# Substitutions at the interface of a nanobody with major sperm protein

The site considered here on major sperm protein, from Rhabditida nematodes, presents a mixed chemical problem. It consists mostly of strands, and its exposed nonpolar side chains are interspersed with lysines, asparagines and threonines. A binder has to cover the nonpolar surface while accommodating charged and polar groups that would otherwise interact with water.

Target sequence: MAQLPPEDIATEPTQKVVFNAPFDKMATAWVVVTNPGTKRIGYAFNTKRIGSAFKTTKPKRLNVIPPNGTLGAKKSVKVAITCDAFNPDGEDTEGDRVTVKWTNTPDPAATVFKPEWFQGDGIVRRKNLAIEYNV

Starting nanobody (VHH) sequence: QLQLVESGGGLVQPGGSLRLSCEASGSISSIAIRAWYRQAPGKQRELVAWISSKGHTWYADSVKGRFTISRDNAKNTVYLQMNSLRPEDTAIYYCAAVTIGGDDSIMHWGKGTPVTVSS

All structures and effects on binding are computational predictions, with none measured experimentally. Residues are numbered sequentially along each chain, without an antibody numbering scheme. Each design is made from, and compared with, the best one so far, called the reference.

(1) Changing aspartate 103 to tyrosine in the binder's CDR3 is predicted to be beneficial. The aspartate makes a backbone hydrogen bond to target Asn46. The tyrosine instead lies against target Lys48, Thr56, Thr57 and Lys58, pairs backbone to backbone with Thr47, and forms hydrogen bonds involving backbone atoms with Thr56 and Lys58. Lysine and threonine offer hydrocarbon surface as well as polar groups, which probably suits a ring bearing a hydroxyl. This design becomes the reference.

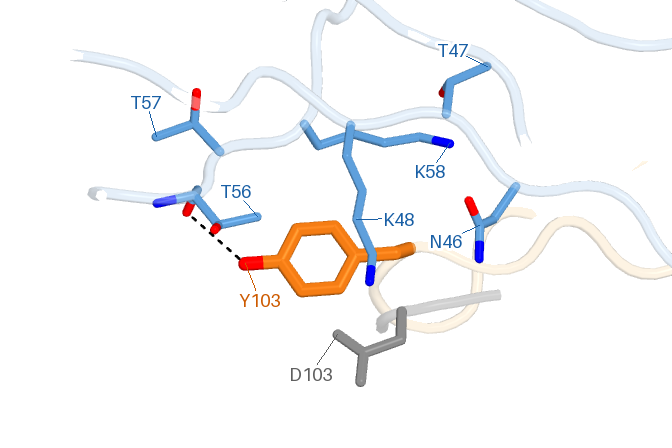
Aspartate 103 to tyrosine, with the old side chain in gray, the new one in orange and target Asn46, Thr47, Lys48, Thr56, Thr57 and Lys58 in blue. Each close-up shows one of several predicted models, with close polar atoms joined by dashes; the description keeps to bonds found in a majority of the models.

(2) Tryptophan 58 to tyrosine in CDR2, combined with tyrosine 103 to aspartate, is predicted to be neutral. Either ring at binder position 58 rests on target Trp30, while Asp103 trades the tyrosine's network for the backbone bond to Asn46. Given design 1, Tyr58 may offset a loss at 103, although the contacts do not show how. The reference is unchanged.

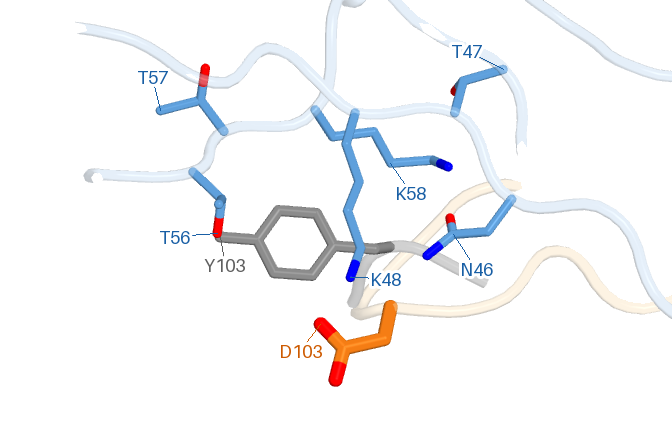
Tyrosine 103 to aspartate, near target Asn46, Thr47, Lys48 and Lys58.

(3) Substituting tyrosine 103 to histidine is expected to hurt. No reliable binding geometry emerges for this variant. The smaller, more polar ring may be unable to reproduce the tyrosine's fit against target Lys48 and Thr56 through Lys58.

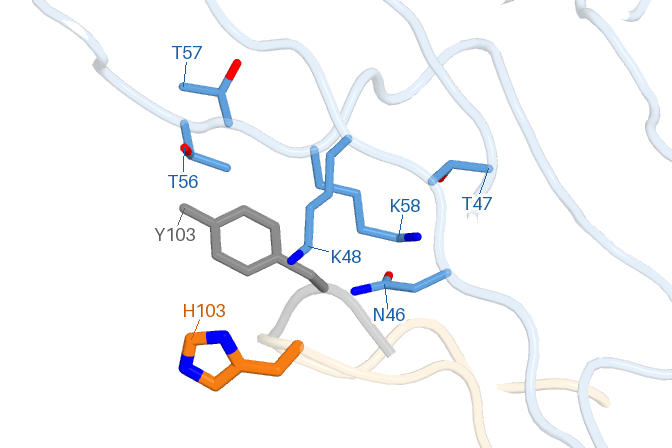
Tyrosine 103 to histidine, with target Lys48, Thr56, Thr57 and Lys58.

(4) Together, histidine 56 to asparagine in CDR2 and isoleucine 100 to valine in CDR3 are expected to help. Both smaller side chains keep their partners, Asn56 against target Met26 and Val100 against target Lys58, and binder Tyr103 gains contact with Asn46. Reduced bulk may let the loops settle more closely, but neither substitution can be credited alone. Both enter the new reference.

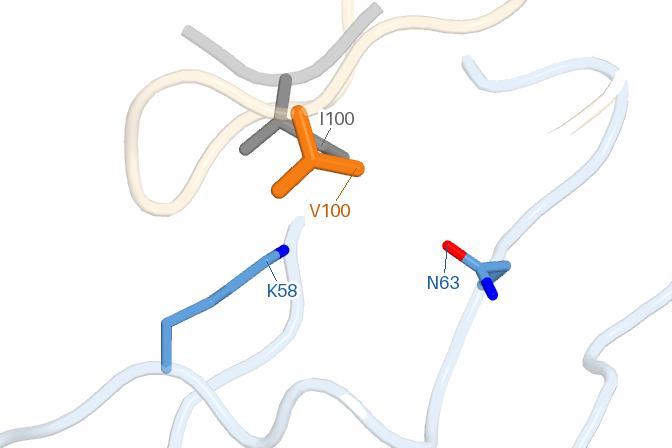
Isoleucine 100 to valine, with target Lys58 and Asn63.

(5) In CDR1, alanine 32 to histidine is predicted to be strongly deleterious. The alanine only grazes target Asn63, whereas the histidine forms a hydrogen bond with it. That added bond does not explain the result; the cost of fitting and desolvating a larger polar ring may outweigh it.

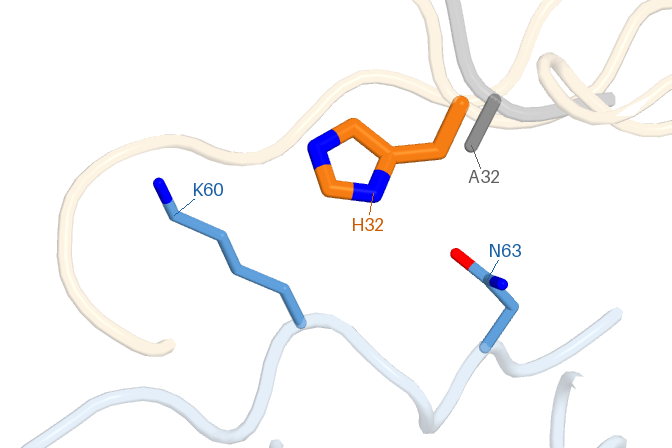
Alanine 32 to histidine, with target Lys60 and Asn63.

(6) Two CDR2 substitutions, lysine 54 to asparagine and tryptophan 58 to isoleucine, are expected to hurt considerably. Asn54 lacks the positive charge that complements target Asp84 and scarcely reaches that residue. Ile58 leaves target Trp30 for Met26 and Thr28. Binder Val98 also loses target Ile65, and Tyr103 loses Asn46. Lost charge pairing and lost aromatic contact are both plausible causes, and this design cannot separate them.

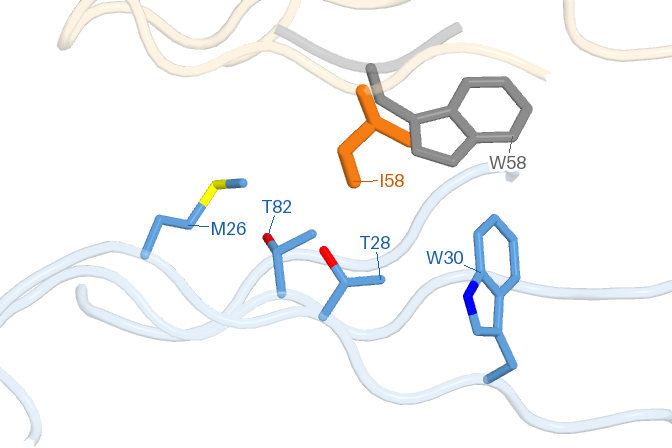
Tryptophan 58 to isoleucine, with target Met26, Thr28, Trp30 and Thr82.

(7) A strongly deleterious effect is predicted for alanine 35 to tryptophan in CDR1. The alanine makes marginal contact with target Ile65, and the variant cannot be placed on the target with confidence. There may simply be no room for an indole here.

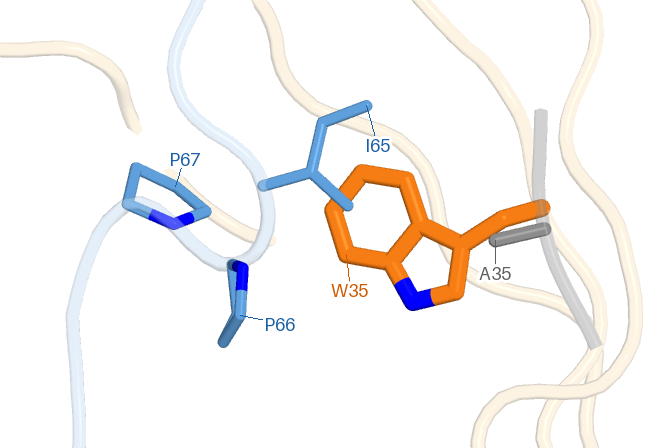
Alanine 35 to tryptophan, with target Ile65, Pro66 and Pro67.

(8) Methionine 107 to aspartate in CDR3 is expected to hurt severely. The methionine covers target Pro66 and Pro67, whose rings form a nonpolar patch. The variant's binding geometry is uncertain, but a short, charged side chain is probably a poor match for that surface.

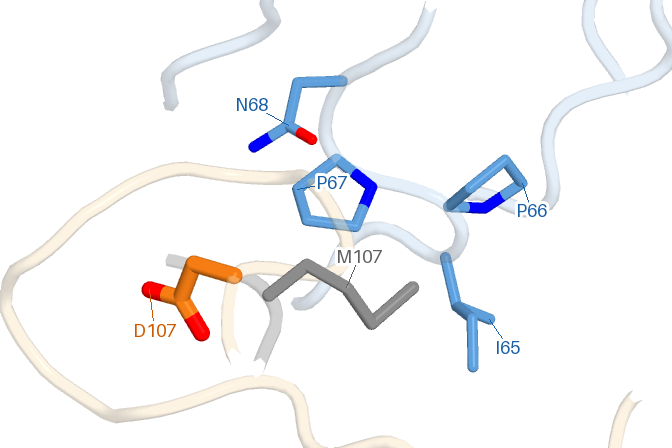
Methionine 107 to aspartate, laid onto the reference pose, with target Ile65, Pro66, Pro67 and Asn68.

(9) Isoleucine 106 to phenylalanine in CDR3 is predicted to be beneficial. The isoleucine brushes target Pro67, and the phenylalanine touches Pro67 and Asn68 just as lightly. Meanwhile binder Val100 loses target Lys58, Tyr103 loses its contact with Asn46, and Asp104 loses a hydrogen bond to Asn46. These changes do not account for the gain. Phe106 is carried into the new reference.

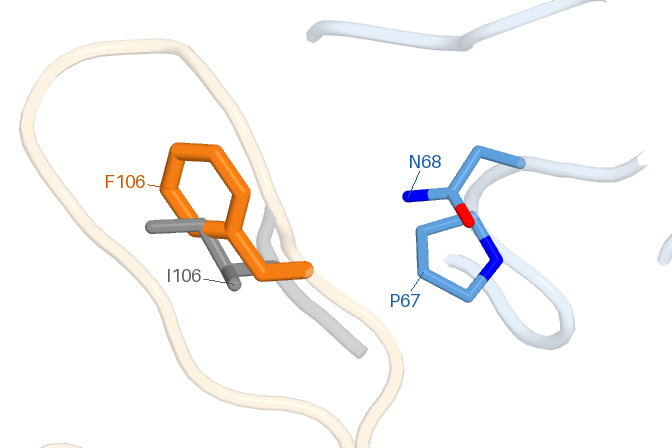
Isoleucine 106 to phenylalanine, with target Pro67 and Asn68.

(10) Pairing tyrosine 103 to aspartate with methionine 107 to glutamate is predicted to be strongly deleterious. Asp103 has only a backbone bond to target Asn46 in place of the tyrosine's network. Glu107 still reaches target Pro66 and Pro67, but brings a charge to their nonpolar rings. Both substitutions may contribute, and renewed contact between binder Val100 and target Lys58 does not compensate.

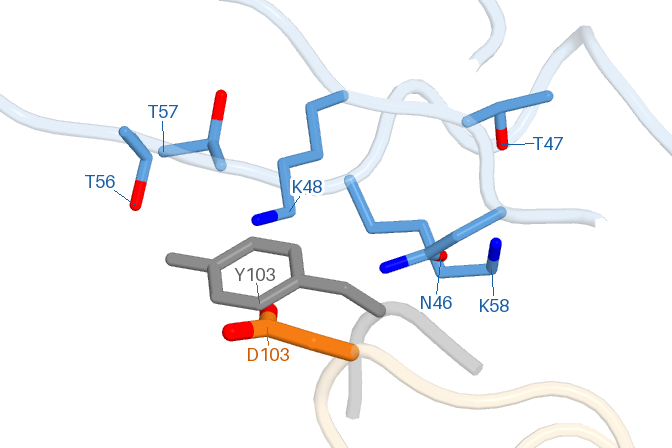
Tyrosine 103 to aspartate, with target Asn46, Lys48, Thr56 and Lys58.

(11) Changing tyrosine 103 to arginine is expected to hurt. The tyrosine's packing and hydrogen bonds give way to a positive charge near target Lys48. Binder Trp50 also loses target Trp30 and Ala80, although Val100 regains Lys58. Repulsion probably contributes, but since aspartate and histidine also rank below tyrosine, loss of its particular fit is the more general explanation.

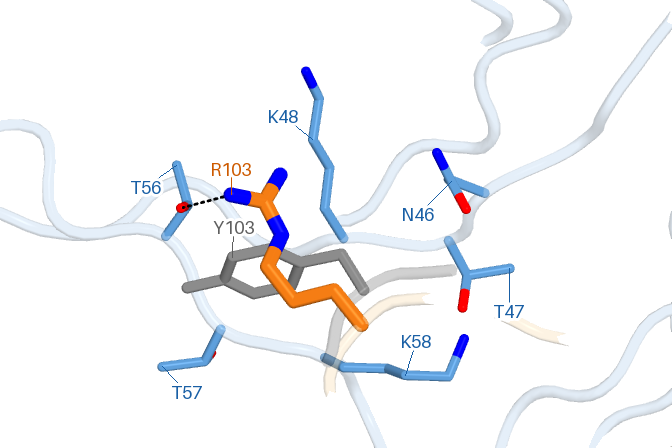
Tyrosine 103 to arginine, with target Thr47, Lys48, Thr56 and Lys58.

(12) For serine 105 to valine in CDR3, the predicted effect is strongly deleterious. The serine sits against target Pro67 and makes a backbone hydrogen bond to Asn68. The variant yields no dependable pose, so crowding by the branched side chain is only a possible cause.

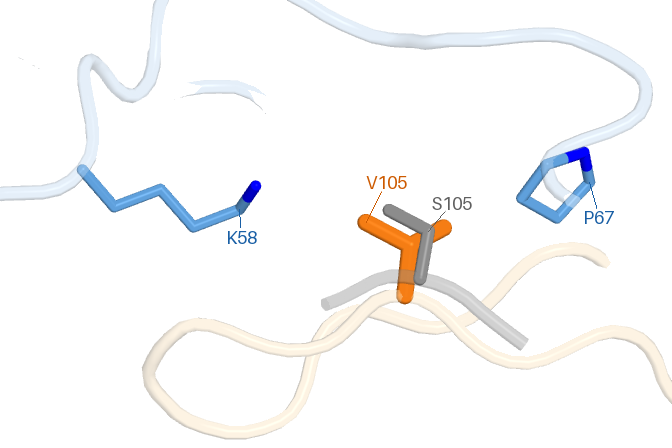
Serine 105 to valine, with target Lys58 and Pro67.

(13) Aspartate 104 to tyrosine in CDR3 is predicted to be deleterious. The aspartate forms a salt bridge with target Lys101 in the starting design, but only skirts Lys101 and Asn46 in the reference. Tyr104 packs against Asn46 and Val100 regains target Lys58, while binder Tyr103 loses its contact with Lys48 and its backbone bond to Lys58. The new ring appears to gain contact at its neighbor's expense.

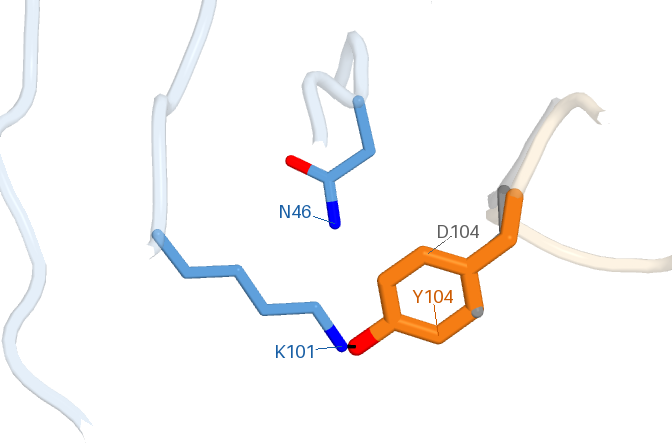
Aspartate 104 to tyrosine, with target Asn46 and Lys101.

(14) Combining aspartate 104 to tyrosine with methionine 107 to leucine is expected to hurt greatly. Tyr104 hardly meets target Asn46, and Leu107 keeps Pro67 but loses Pro66. Binder Val100 and Tyr103 change as in design 13, and Trp50 loses target Trp30. Because only the leucine distinguishes the two designs, it probably causes the additional penalty, perhaps because a branched chain spans the prolines less well than flexible methionine.

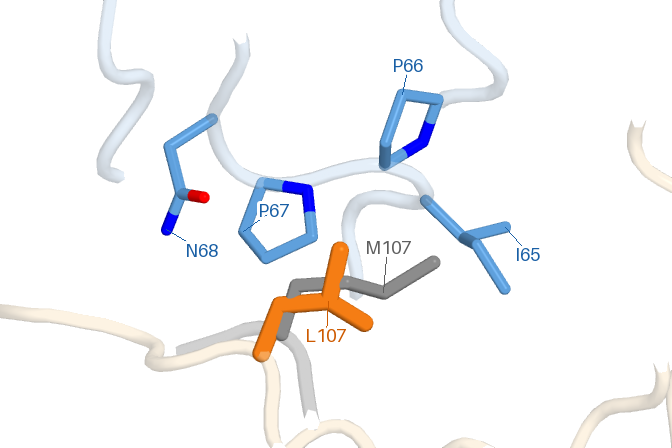
Methionine 107 to leucine, with target Ile65, Pro66, Pro67 and Asn68.

(15) Tyrosine 103 to aspartate together with methionine 107 to alanine is predicted to be strongly deleterious. Asp103 makes only glancing contact with target Asn46 and Lys58. Ala107 retains Pro67 and adds a backbone bond to Asn68, but no longer covers Pro66. Binder Trp50 loses target Trp30 and Ala80, and Val98 loses Ile65, suggesting a broad loosening that cannot be assigned to either substitution alone.

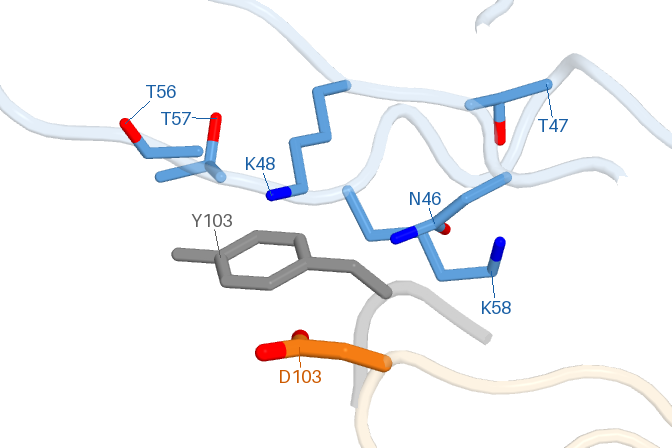
Tyrosine 103 to aspartate, with target Asn46, Thr47, Thr57 and Lys58.

(16) The combination of tryptophan 58 to phenylalanine and tyrosine 103 to tryptophan is expected to hurt. Binder Phe58 stays on target Trp30. Trp103 covers the same residues as the tyrosine but lacks its hydrogen bonds to target Thr47, Thr56 and Lys58. Their loss is a plausible cause, though the smaller ring at binder position 58 may also contribute.

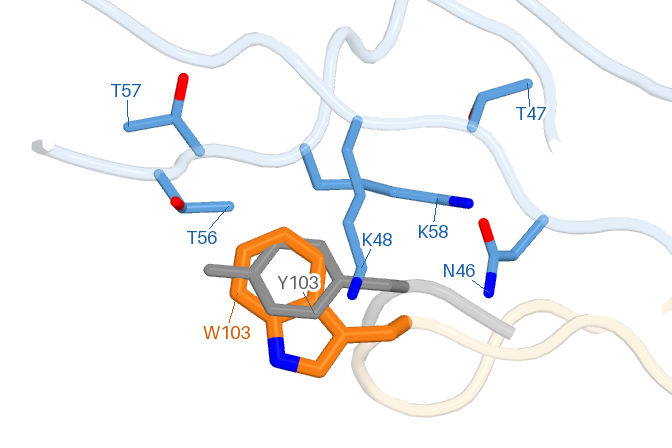
Tyrosine 103 to tryptophan, with target Thr47, Lys48, Thr56, Thr57 and Lys58.

Design 9 ranks highest in the series. It carries histidine 56 to asparagine, isoleucine 100 to valine, aspartate 103 to tyrosine and isoleucine 106 to phenylalanine. It is predicted to be far better than the starting design, and its interface is modelled with confidence.

Final sequence: QLQLVESGGGLVQPGGSLRLSCEASGSISSIAIRAWYRQAPGKQRELVAWISSKGNTWYADSVKGRFTISRDNAKNTVYLQMNSLRPEDTAIYYCAAVTVGGYDSFMHWGKGTPVTVSS

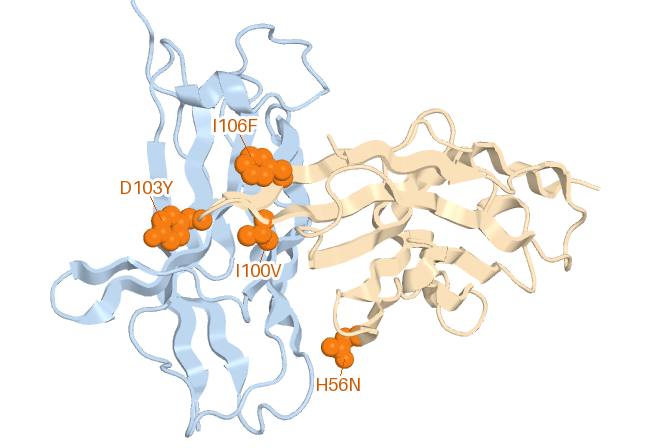
The final complex, with the target in pale blue, the binder in pale orange and the side chains that differ from the start as orange spheres.

The predictions favor a binder whose CDR3 combines close packing with backbone hydrogen bonds. Tyrosine is preferred at 103, against target Lys48 and Thr56 through Lys58, and methionine at 107, across Pro66 and Pro67. Small Ser105 suits the space beside Pro67 and Asn68. Phe106 is favored for reasons the contacts leave open, and Asn56 and Val100 are supported as a pair.

The modelled interface also rests on binder Ile33, Trp50 and Val98 around target Ile65, although these positions are not varied. An aromatic residue at 58 facing target Trp30 and a lysine at 54 facing Asp84 appear worth keeping, on evidence from combined substitutions only. The predictions disfavor bulky replacements for Ala32 and Ala35, valine at 105, tyrosine at 104, charged residues or histidine at 103, and acidic or shorter side chains at 107.